Designing a minibinder for a Periweissella KH domain protein

The target is a KH domain-containing protein from Periweissella, and the sequence used here may be a single domain of it.

Target sequence: MNEEALKNLVCTIIKPLITKPNVMTVTLTESAANISCIVSVDSSDLGKLIGYGGTTIHAIRELIFSAHLSAGKKVYIEIEALKK

The site is a mostly helical surface that mixes nonpolar and polar side chains. The binder is a helical miniprotein of 93 residues.

Starting binder sequence: DEEDEVDDEEVRKILKELIKDLIDLLESIINGGEDSDEKLEKLQTKVVNIREKNKNSYKIRPLVALLLRLAQTVAESKKDAEELIDVFIEIIN

Co-folded model of the target and the binder:
Amino acid sequence: MNEEALKNLVCTIIKPLITKPNVMTVTLTESAANISCIVSVDSSDLGKLIGYGGTTIHAIRELIFSAHLSAGKKVYIEIEALKK
Amino acid sequence: DEEDEVDDEEVRKILKELIKDLIDLLESIINGGEDSDEKLEKLQTKVVNIREKNKNSYKIRPLVALLLRLAQTVAESKKDAEELIDVFIEIIN
């Protein structure tokens, strides 16, 4: 029920959905009330995670939220394209 | 509003039921189980029923699609399937 477990959950759910899983990174930032999870992927994979009308990213959030790993904190998940 | 077609408790119940069947199927596939075709057929029937009962749910339908896509993708690798199974067990606990 900690940062490493949440990262592992996010990685395990997202990696099968993308074509370049080896460049994906997950960054967690925790405050008193919130956990911010930023997933950086190759730009070619961004659309696959968002899905038509945002339906895929909404489903991903629901699945991750169901695991109850946030210790009562609100989890924010954002997907972004890698920048160099 | 579009968010309340199905309440969160019902979504979680459906999620857990489907995930339990997915764990069973994936374990059968990666262990070379002879019953994997039977388990796949039972899963397909459950998915049809879930989709019929939740035609208007913008929460349930994408969630079902996501779960099936994950399971289908990892089924080709024992290691990947085992990792997903562990996460699925965590989700249903």
């Amino acid at each position: 029920m900690n940062e490493e477990a949440l990262k592992n959950l996010v990685c395990t759910i997202i990696k099968p959905l993308i074509t370049k899983p080896n460049v994906m990174t997950v960054t967690l930032t925790e405050s008193a009330a919130n956990i911010s999870c930023i997933v950086s992927v190759d730009s070619s994979d961004l659309g696959k995670l968002i899905g038509y009308g945002g339906t895929t990213i909404h489903a991903i959030r629901e699945l991750i939220f169901s695991a109850h790993l946030s210790a009562g904190k609100k989890v924010y998940i954002e997907i972004e394209a890698l920048k160099k | 509003d579009e968010e309340d077609e199905v309440d969160d408790e019902e979504v979680r119940k459906i999620l857990k039921e489907l995930i339990k069947d997915l764990i069973d199927l994936l374990e059968s596939i990666i262990n070379g189980g002879e019953d994997s075709d039977e388990k796949l057929e039972k899963l397909q029937t459950k998915v049809v029923n879930i989709r019929e009962k939740n035609k208007n749910s913008y929460k349930i339908r994408p969630l079902v699609a996501l779960l099936l896509r994950l399971a289908q993708t990892v089924a080709e690798s024992k290691k990947d399937a085992e990792e997903l199974i562990d996460v699925f067990i965590e989700i249903i606990n």

At the start, binder helix 3 lies against target Ile13, Pro16, Leu17, Thr55, Ala59, Ile60 and Leu63. Helix 1 also meets target Leu63, while helix 4 reaches target Leu9, Thr12, Leu63, Ser66 and Ala67.

All structures and effects described here come from computer prediction, and none is measured. Each candidate makes one or more replacements in the parent sequence, meaning the best binder so far, and is compared with it.

1. Pick the right word for the Glu9 to Leu candidate's predicted binding: stronger or weaker? Prediction: Neither; about equal. Binder position 9, in helix 1, makes no lasting contact with the target as either glutamate or leucine. A new hydrophobic side chain presumably offers little when it has nothing to rest against. The parent sequence is kept.

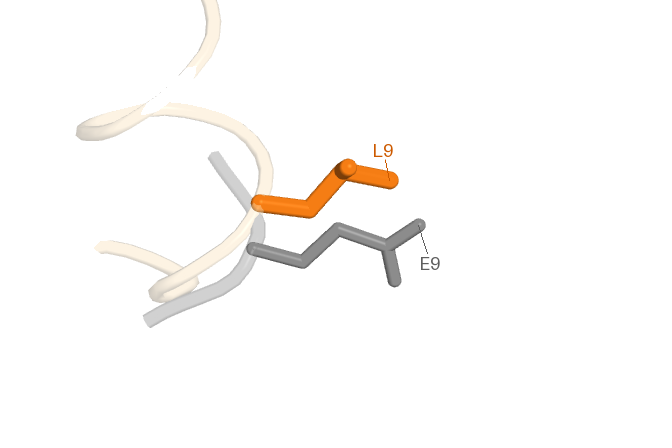
Binder Glu9 to Leu, with the old side chain gray and the new one orange; target residues, blue in the close-ups, are too distant to appear here. Throughout, dashed lines are the polar contacts of just the one model drawn; the text counts only contacts that most of the models share.

2. Is the candidate with Leu67 to Tyr and Glu90 to Tyr expected to bind the target worse? Prediction: Yes, far worse. In the parent sequence, Leu67 of helix 3 rests on target Leu63, while Glu90 of helix 4 only grazes target Met1, Ala67 and Leu69. The candidate cannot be placed reliably on the target, so its contacts are unknown. A bulky ring may fit poorly where two leucines met, but either replacement could be responsible. Neither is retained.

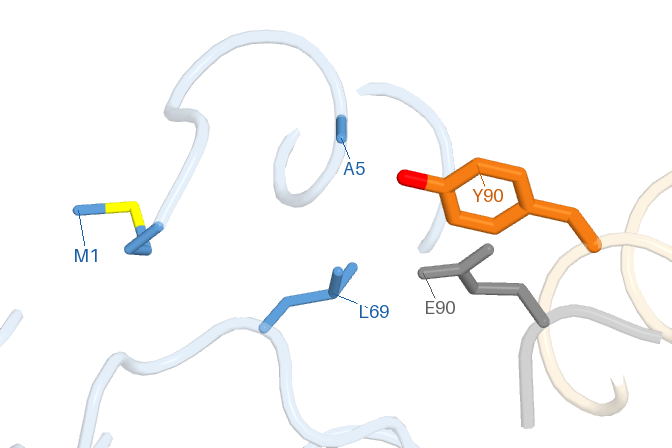
Binder Glu90 to Tyr, with target Met1, Ala5 and Leu69.

3. After Arg69 to Gln, how well is this binder predicted to bind? Prediction: Probably about as well as before. Binder Arg69, in helix 3, lies against target Leu17 and forms a hydrogen bond to its backbone. Glutamine keeps the packing and loses the bond, which suggests that this bond contributes little. Arginine stays.

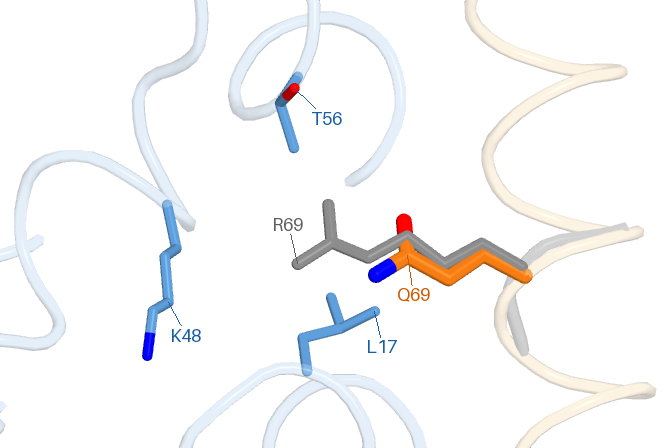
Binder Arg69 to Gln, with target Leu17, Lys48 and Thr56.

4. With Leu67 to Val and Ile91 to Met, is the modelled binding stronger or weaker? Prediction: Much weaker. The shorter valine in helix 3 no longer reaches target Leu63. In helix 4, isoleucine touches target Leu9, Leu63, Ser66 and Ala67, whereas methionine keeps only Ala67. Binder Arg69 also loses its bond to target Leu17, binder Leu70 leaves that same residue, and binder Val74 leaves target Pro16. The interface seems to loosen broadly, though the two replacements cannot be judged apart. Both are dropped.

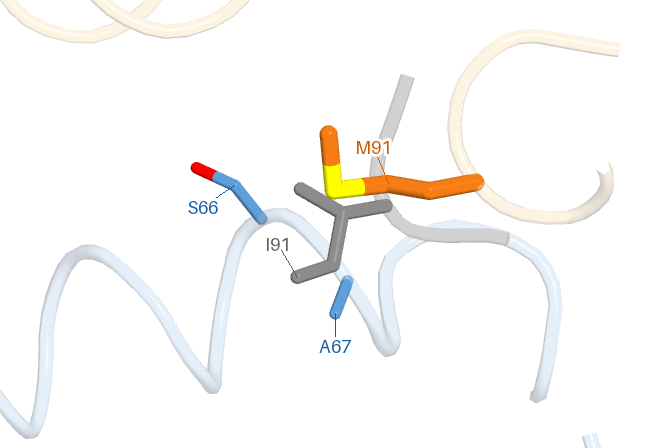
Binder Ile91 to Met, with the old binder laid onto the new pose beside target Ser66 and Ala67.

5. Is the Leu15 to Asp candidate predicted to bind the target worse? Prediction: Yes, far worse. Binder Leu15 extends from helix 1 to cover target Leu63, while aspartate merely brushes target Leu63 and Ser66. Aspartate is shorter, and its charge is costly to remove from water, so it probably makes a poor partner for a nonpolar side chain. The parent sequence stands.

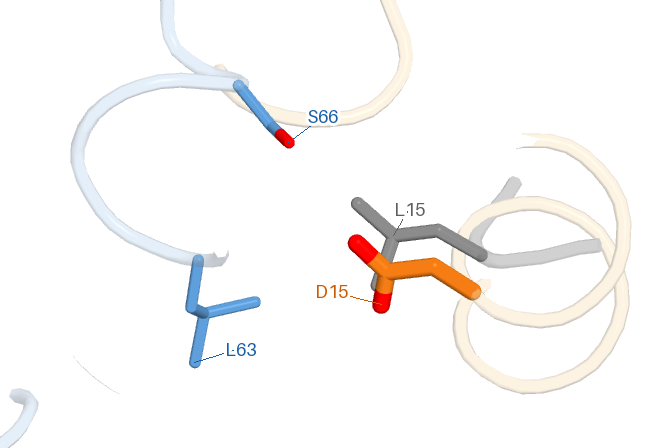
Binder Leu15 to Asp, with target Leu63 and Ser66.

6. After Lys59 to Ser and Leu67 to Met, how well is this binder expected to bind? Prediction: Probably less well than before. Both positions lie in helix 3. Serine gives up lysine's marginal contact with target Glu62, while methionine still meets target Leu63. Binder Arg69 gains a backbone hydrogen bond with target Lys48, and binder Phe88 reaches target Leu63, but binder Leu70 and Val74 lose target Ile13 and Pro16, respectively. The lost packing may outweigh the gains. Neither replacement is tested alone, and neither is kept.

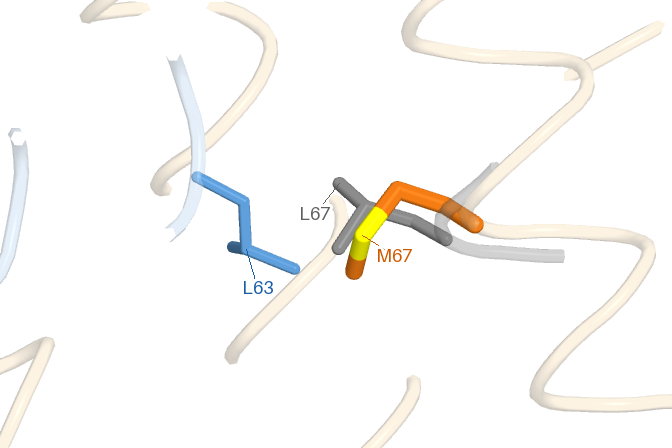
Binder Leu67 to Met, with target Leu63.

7. Which word fits the Leu70 to Gln candidate's computed binding: stronger or weaker? Prediction: Weaker, by a large margin. Binder Leu70, in helix 3, sits on a nonpolar cluster formed by target Ile13, Pro16 and Leu17. Glutamine still touches the last two, but exchanges packing against target Ile13 for a hydrogen bond to its backbone. That bond apparently cannot repay the cost of putting an amide in oily surroundings. Leucine stays.

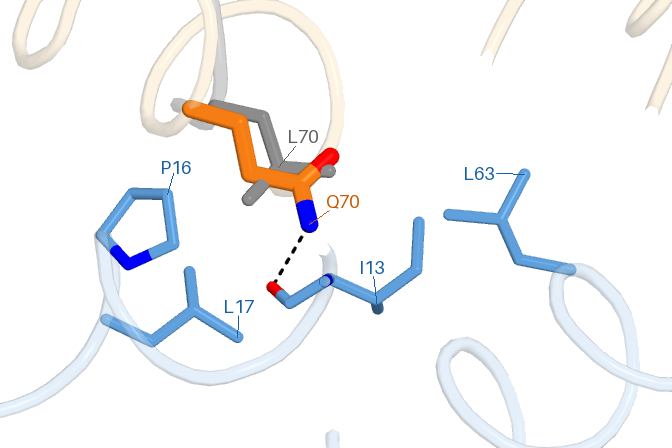
Binder Leu70 to Gln, with target Ile13, Pro16, Leu17 and Leu63.

8. Is the candidate carrying Arg12 to His and Thr73 to Phe expected to bind worse? Prediction: Yes, much worse. In helix 1, arginine skims target His68, while histidine settles against target Ser66. In helix 3, phenylalanine meets target Pro16 as threonine does. Binder Leu63 gains contact with the target's own Leu63, and binder Arg69 loses its bond to target Leu17, a loss tolerated in candidate 3. These contacts do not explain so large a decline. Both replacements are discarded.

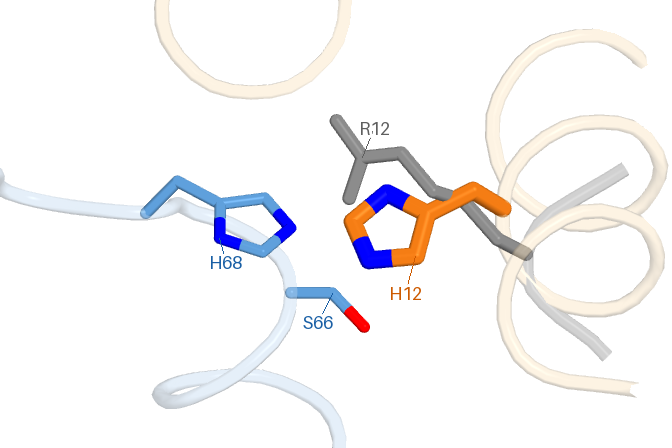
Binder Arg12 to His, with target Ser66 and His68.

9. After Lys59 to Gln, how well does the modelled binder bind? Prediction: Probably about as well as before. Glutamine forms a hydrogen bond with target Glu62, which lysine hardly reaches, and binder Arg69 loses its bond to target Leu17. A neutral partner for this carboxylate seems to bring no net benefit. The parent sequence is unchanged.

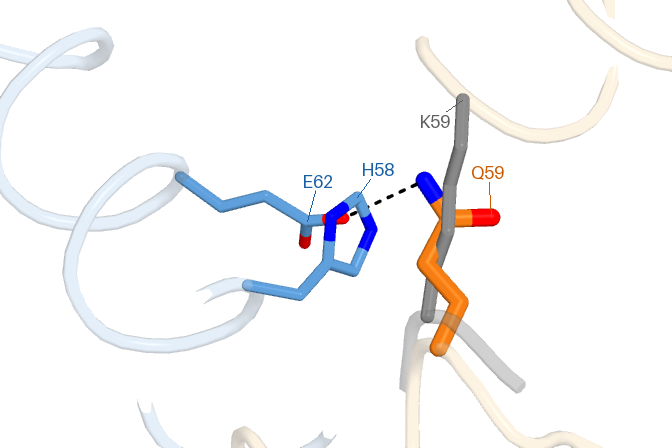
Binder Lys59 to Gln, with target His58 and Glu62.

10. Pick the word for the Leu66 to Arg candidate's predicted binding: stronger or weaker? Prediction: Far weaker. Binder Leu66, in helix 3, nestles among target Leu17, Ala59 and Ile60. With arginine, no dependable arrangement of the complex emerges. A likely reason is that this nonpolar patch cannot accommodate a long, charged side chain. Leucine is retained.

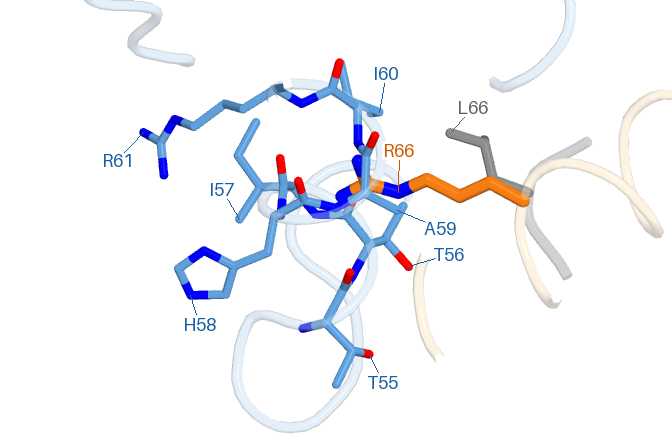
Binder Leu66 to Arg, laid onto the parent's pose, with target Thr55, Thr56, Ile57, His58, Ala59, Ile60 and Arg61.

11. Is the Lys59 to Arg candidate predicted to bind the target worse? Prediction: No, better. Arginine turns lysine's glancing contact with target Glu62 into a salt bridge, and binder Leu63 comes to rest on target Leu63. Both side chains are positive, so charge alone does not account for the gain. Arginine's longer reach and broad guanidinium group probably suit the carboxylate better. This candidate becomes the parent sequence.

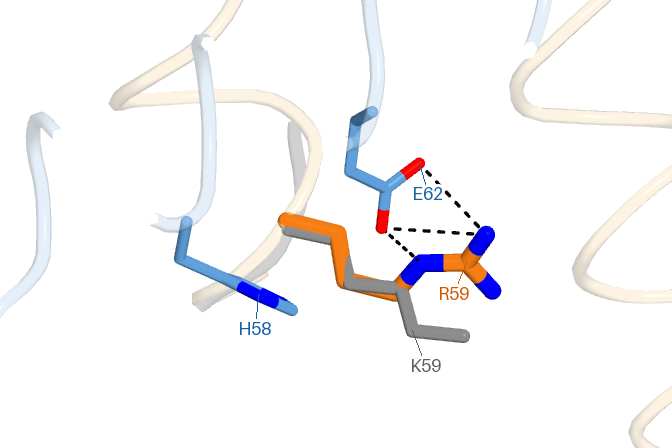
Binder Lys59 to Arg, with target His58 and Glu62.

12. After Arg59 to Asn and Leu70 to Phe, how well is this binder expected to bind? Prediction: Probably far less well than before. Asparagine forfeits the salt bridge with target Glu62. Phenylalanine keeps leucine's partners, target Ile13, Pro16 and Leu17, and adds target Leu63. Binder Arg69 gains a backbone bond with target Lys48, binder Leu84 takes over from binder Val74 on target Pro16, and the Leu63 residues of the two chains part. The missing salt bridge, the larger ring or both may be responsible. Neither replacement is carried forward.

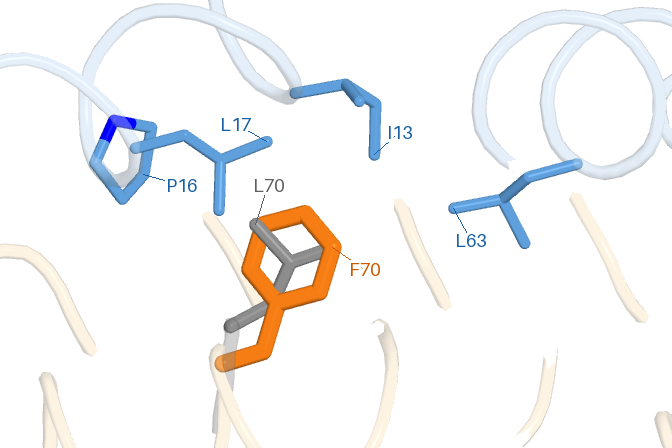
Binder Leu70 to Phe, with target Ile13, Pro16, Leu17 and Leu63.

13. With Val11 to Thr and Val74 to Ala, is the computed binding stronger or weaker? Prediction: Weaker. Threonine in helix 1 loses valine's faint contact with target Glu62, and alanine in helix 3 falls short of target Pro16. The Leu63 residues of binder and target also separate. Reduced cover over the proline ring is a plausible cause, although the pairing leaves that unproven. Both valines stay.

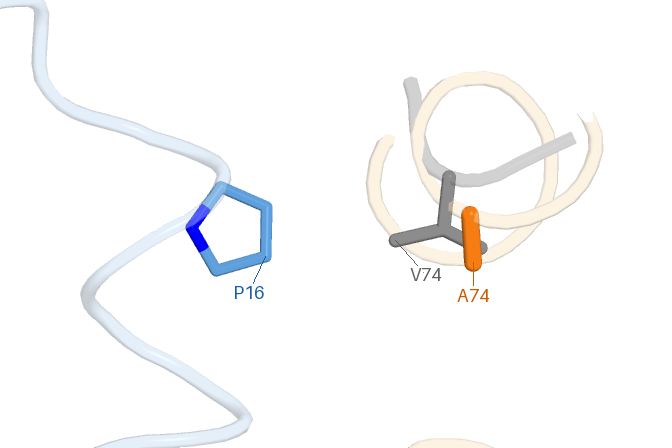
Binder Val74 to Ala, with target Pro16.

14. Is the candidate with Pro62 to Ile and Thr73 to Ile expected to bind worse? Prediction: No, better. In helix 3, binder position 62 shifts from target Thr55 to target His58 and Ala59, while position 73 stays on target Pro16. Binder Asp8 now meets target Phe65 and Leu69, and binder Arg12 bonds to the backbone of target Ala67. In exchange, binder Leu63 loses target Ala59, and binder Ile91 loses target Leu9 and Leu63. Isoleucine offers more nonpolar surface than either old residue, which may improve the fit, but the gain cannot be assigned to one position. Both replacements enter the parent sequence.

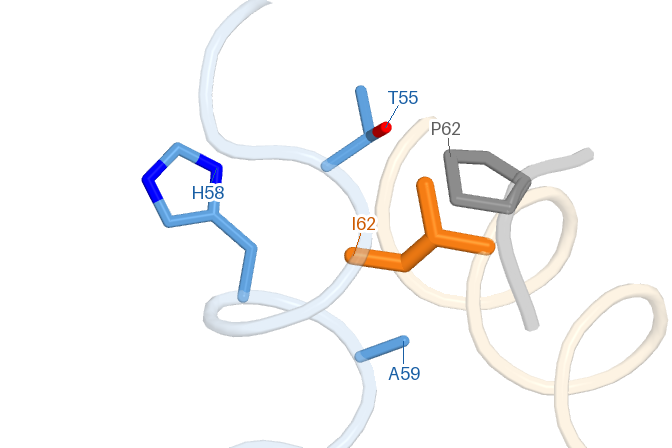
Binder Pro62 to Ile, with target Thr55, His58 and Ala59.

15. After Asp80 to Tyr, how well is this binder predicted to bind? Prediction: Probably about as well as before. Aspartate in helix 4 has no regular target partner, whereas tyrosine leans on target Lys15 and Pro16. Binder Ile62, Arg69 and Ile73 gain contacts with target Thr55, Thr56 and Leu17, respectively, while binder Arg12, Leu15 and Leu66 lose theirs with target Ala67, Ser66 and Leu63. The gains and losses may cancel. Aspartate is kept.

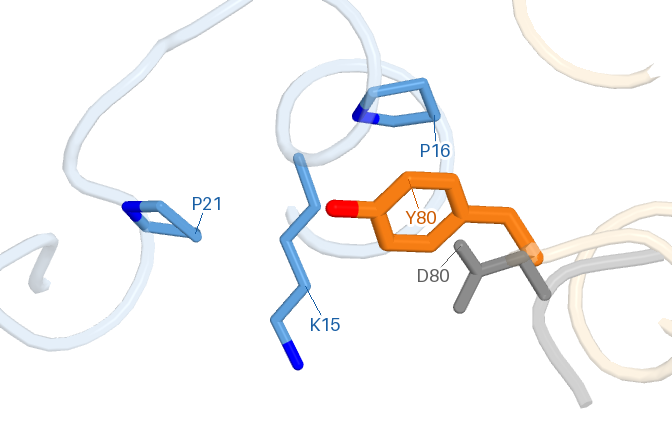
Binder Asp80 to Tyr, with target Lys15, Pro16 and Pro21.

16. Which word describes modelled binding with Leu66 to Lys and Ile73 to Leu: stronger or weaker? Prediction: Far weaker. In the parent sequence, Leu66 touches target Leu17, Ala59, Ile60 and Leu63, and Ile73 covers target Pro16. The candidate's placement is too uncertain to reveal contacts. The resemblance to candidate 10 points toward the charge at binder position 66, though an effect at position 73 is not excluded. Both replacements are dropped.

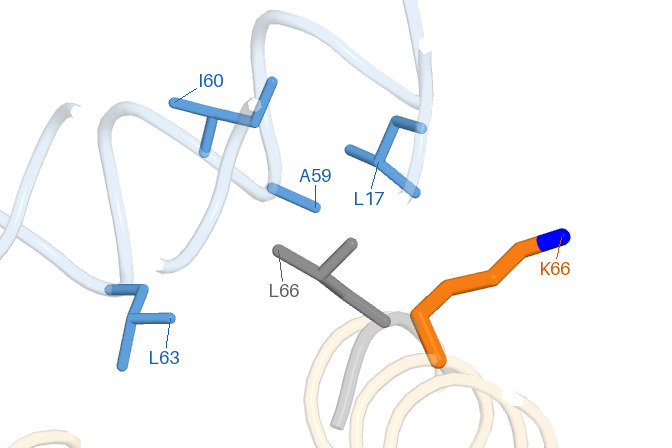
Binder Leu66 to Lys, laid onto the parent's pose, with target Leu17, Ala59, Ile60 and Leu63.

17. Is the candidate with Ile29 to Val and Ile89 to Thr predicted to bind worse? Prediction: Yes, worse. Neither position, in helices 1 and 4 respectively, engages the target before or after. Binder Phe88 gains target Ile13, and the other shifts, at binder Arg12, Leu15, Ile62, Leu66 and Arg69, also occur without penalty in candidate 15. The contacts therefore offer no clear explanation, though smaller side chains might disturb the binder's own packing. The parent sequence stands.

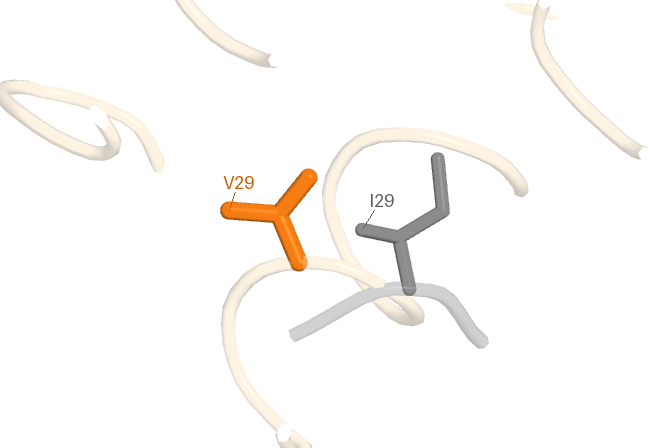
Binder Ile29 to Val, with no target residue near enough to show.

18. After Arg12 to Leu, how well is this binder expected to bind? Prediction: Probably about as well as before. Binder Arg12, in helix 1, forms hydrogen bonds to the backbone of target Ser66 and Ala67 and lies against target Leu69. Leucine preserves only the packing. The bonds may be worth little because water can substitute for them. Arginine is retained.

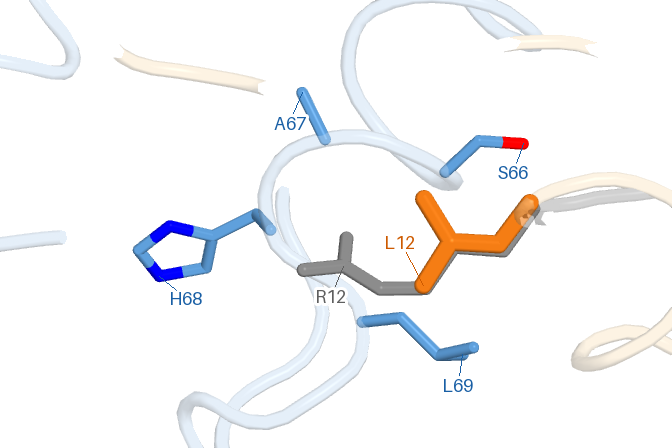
Binder Arg12 to Leu, with target Ser66, Ala67, His68 and Leu69.

The best design overall is candidate 14, which carries Lys59 to Arg, Pro62 to Ile and Thr73 to Ile. It is predicted to bind better than the starting binder, and its interface is modelled with confidence.

Final binder sequence: DEEDEVDDEEVRKILKELIKDLIDLLESIINGGEDSDEKLEKLQTKVVNIREKNKNSYRIRILVALLLRLAQIVAESKKDAEELIDVFIEIIN

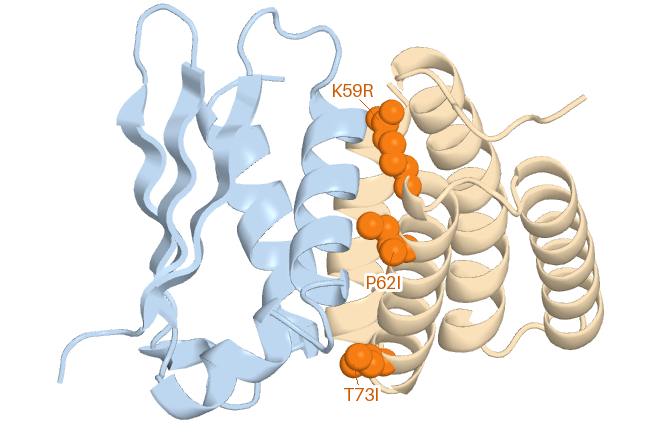
The final complex, with the target pale blue, the binder pale orange and the side chains that differ from the start as orange spheres.

Against this target, the predictions favor an aliphatic face on binder helix 3, supported by helices 1 and 4. The clearest cases are binder Leu66 on target Leu17, Ala59, Ile60 and Leu63; binder Leu70 on target Ile13, Pro16 and Leu17; and binder Leu15 on target Leu63. Evidence from paired replacements also favors keeping binder Leu67, Val74 and Ile91, and placing isoleucine at binder positions 62 and 73 together.

Among polar contacts, the predictions favor arginine at binder position 59, forming a salt bridge with target Glu62. Hydrogen bonds from binder Arg12 and Arg69 to the target backbone appear dispensable as long as the packing remains.

The changes to avoid, by these predictions, are a charge at binder position 15 or 66 and a polar side chain at position 70. Aromatic rings at binder positions 67, 70 and 73 deserve caution, though each is seen only alongside another replacement. So does trimming binder Ile29 and Ile89 together, even though neither is in steady contact with the target.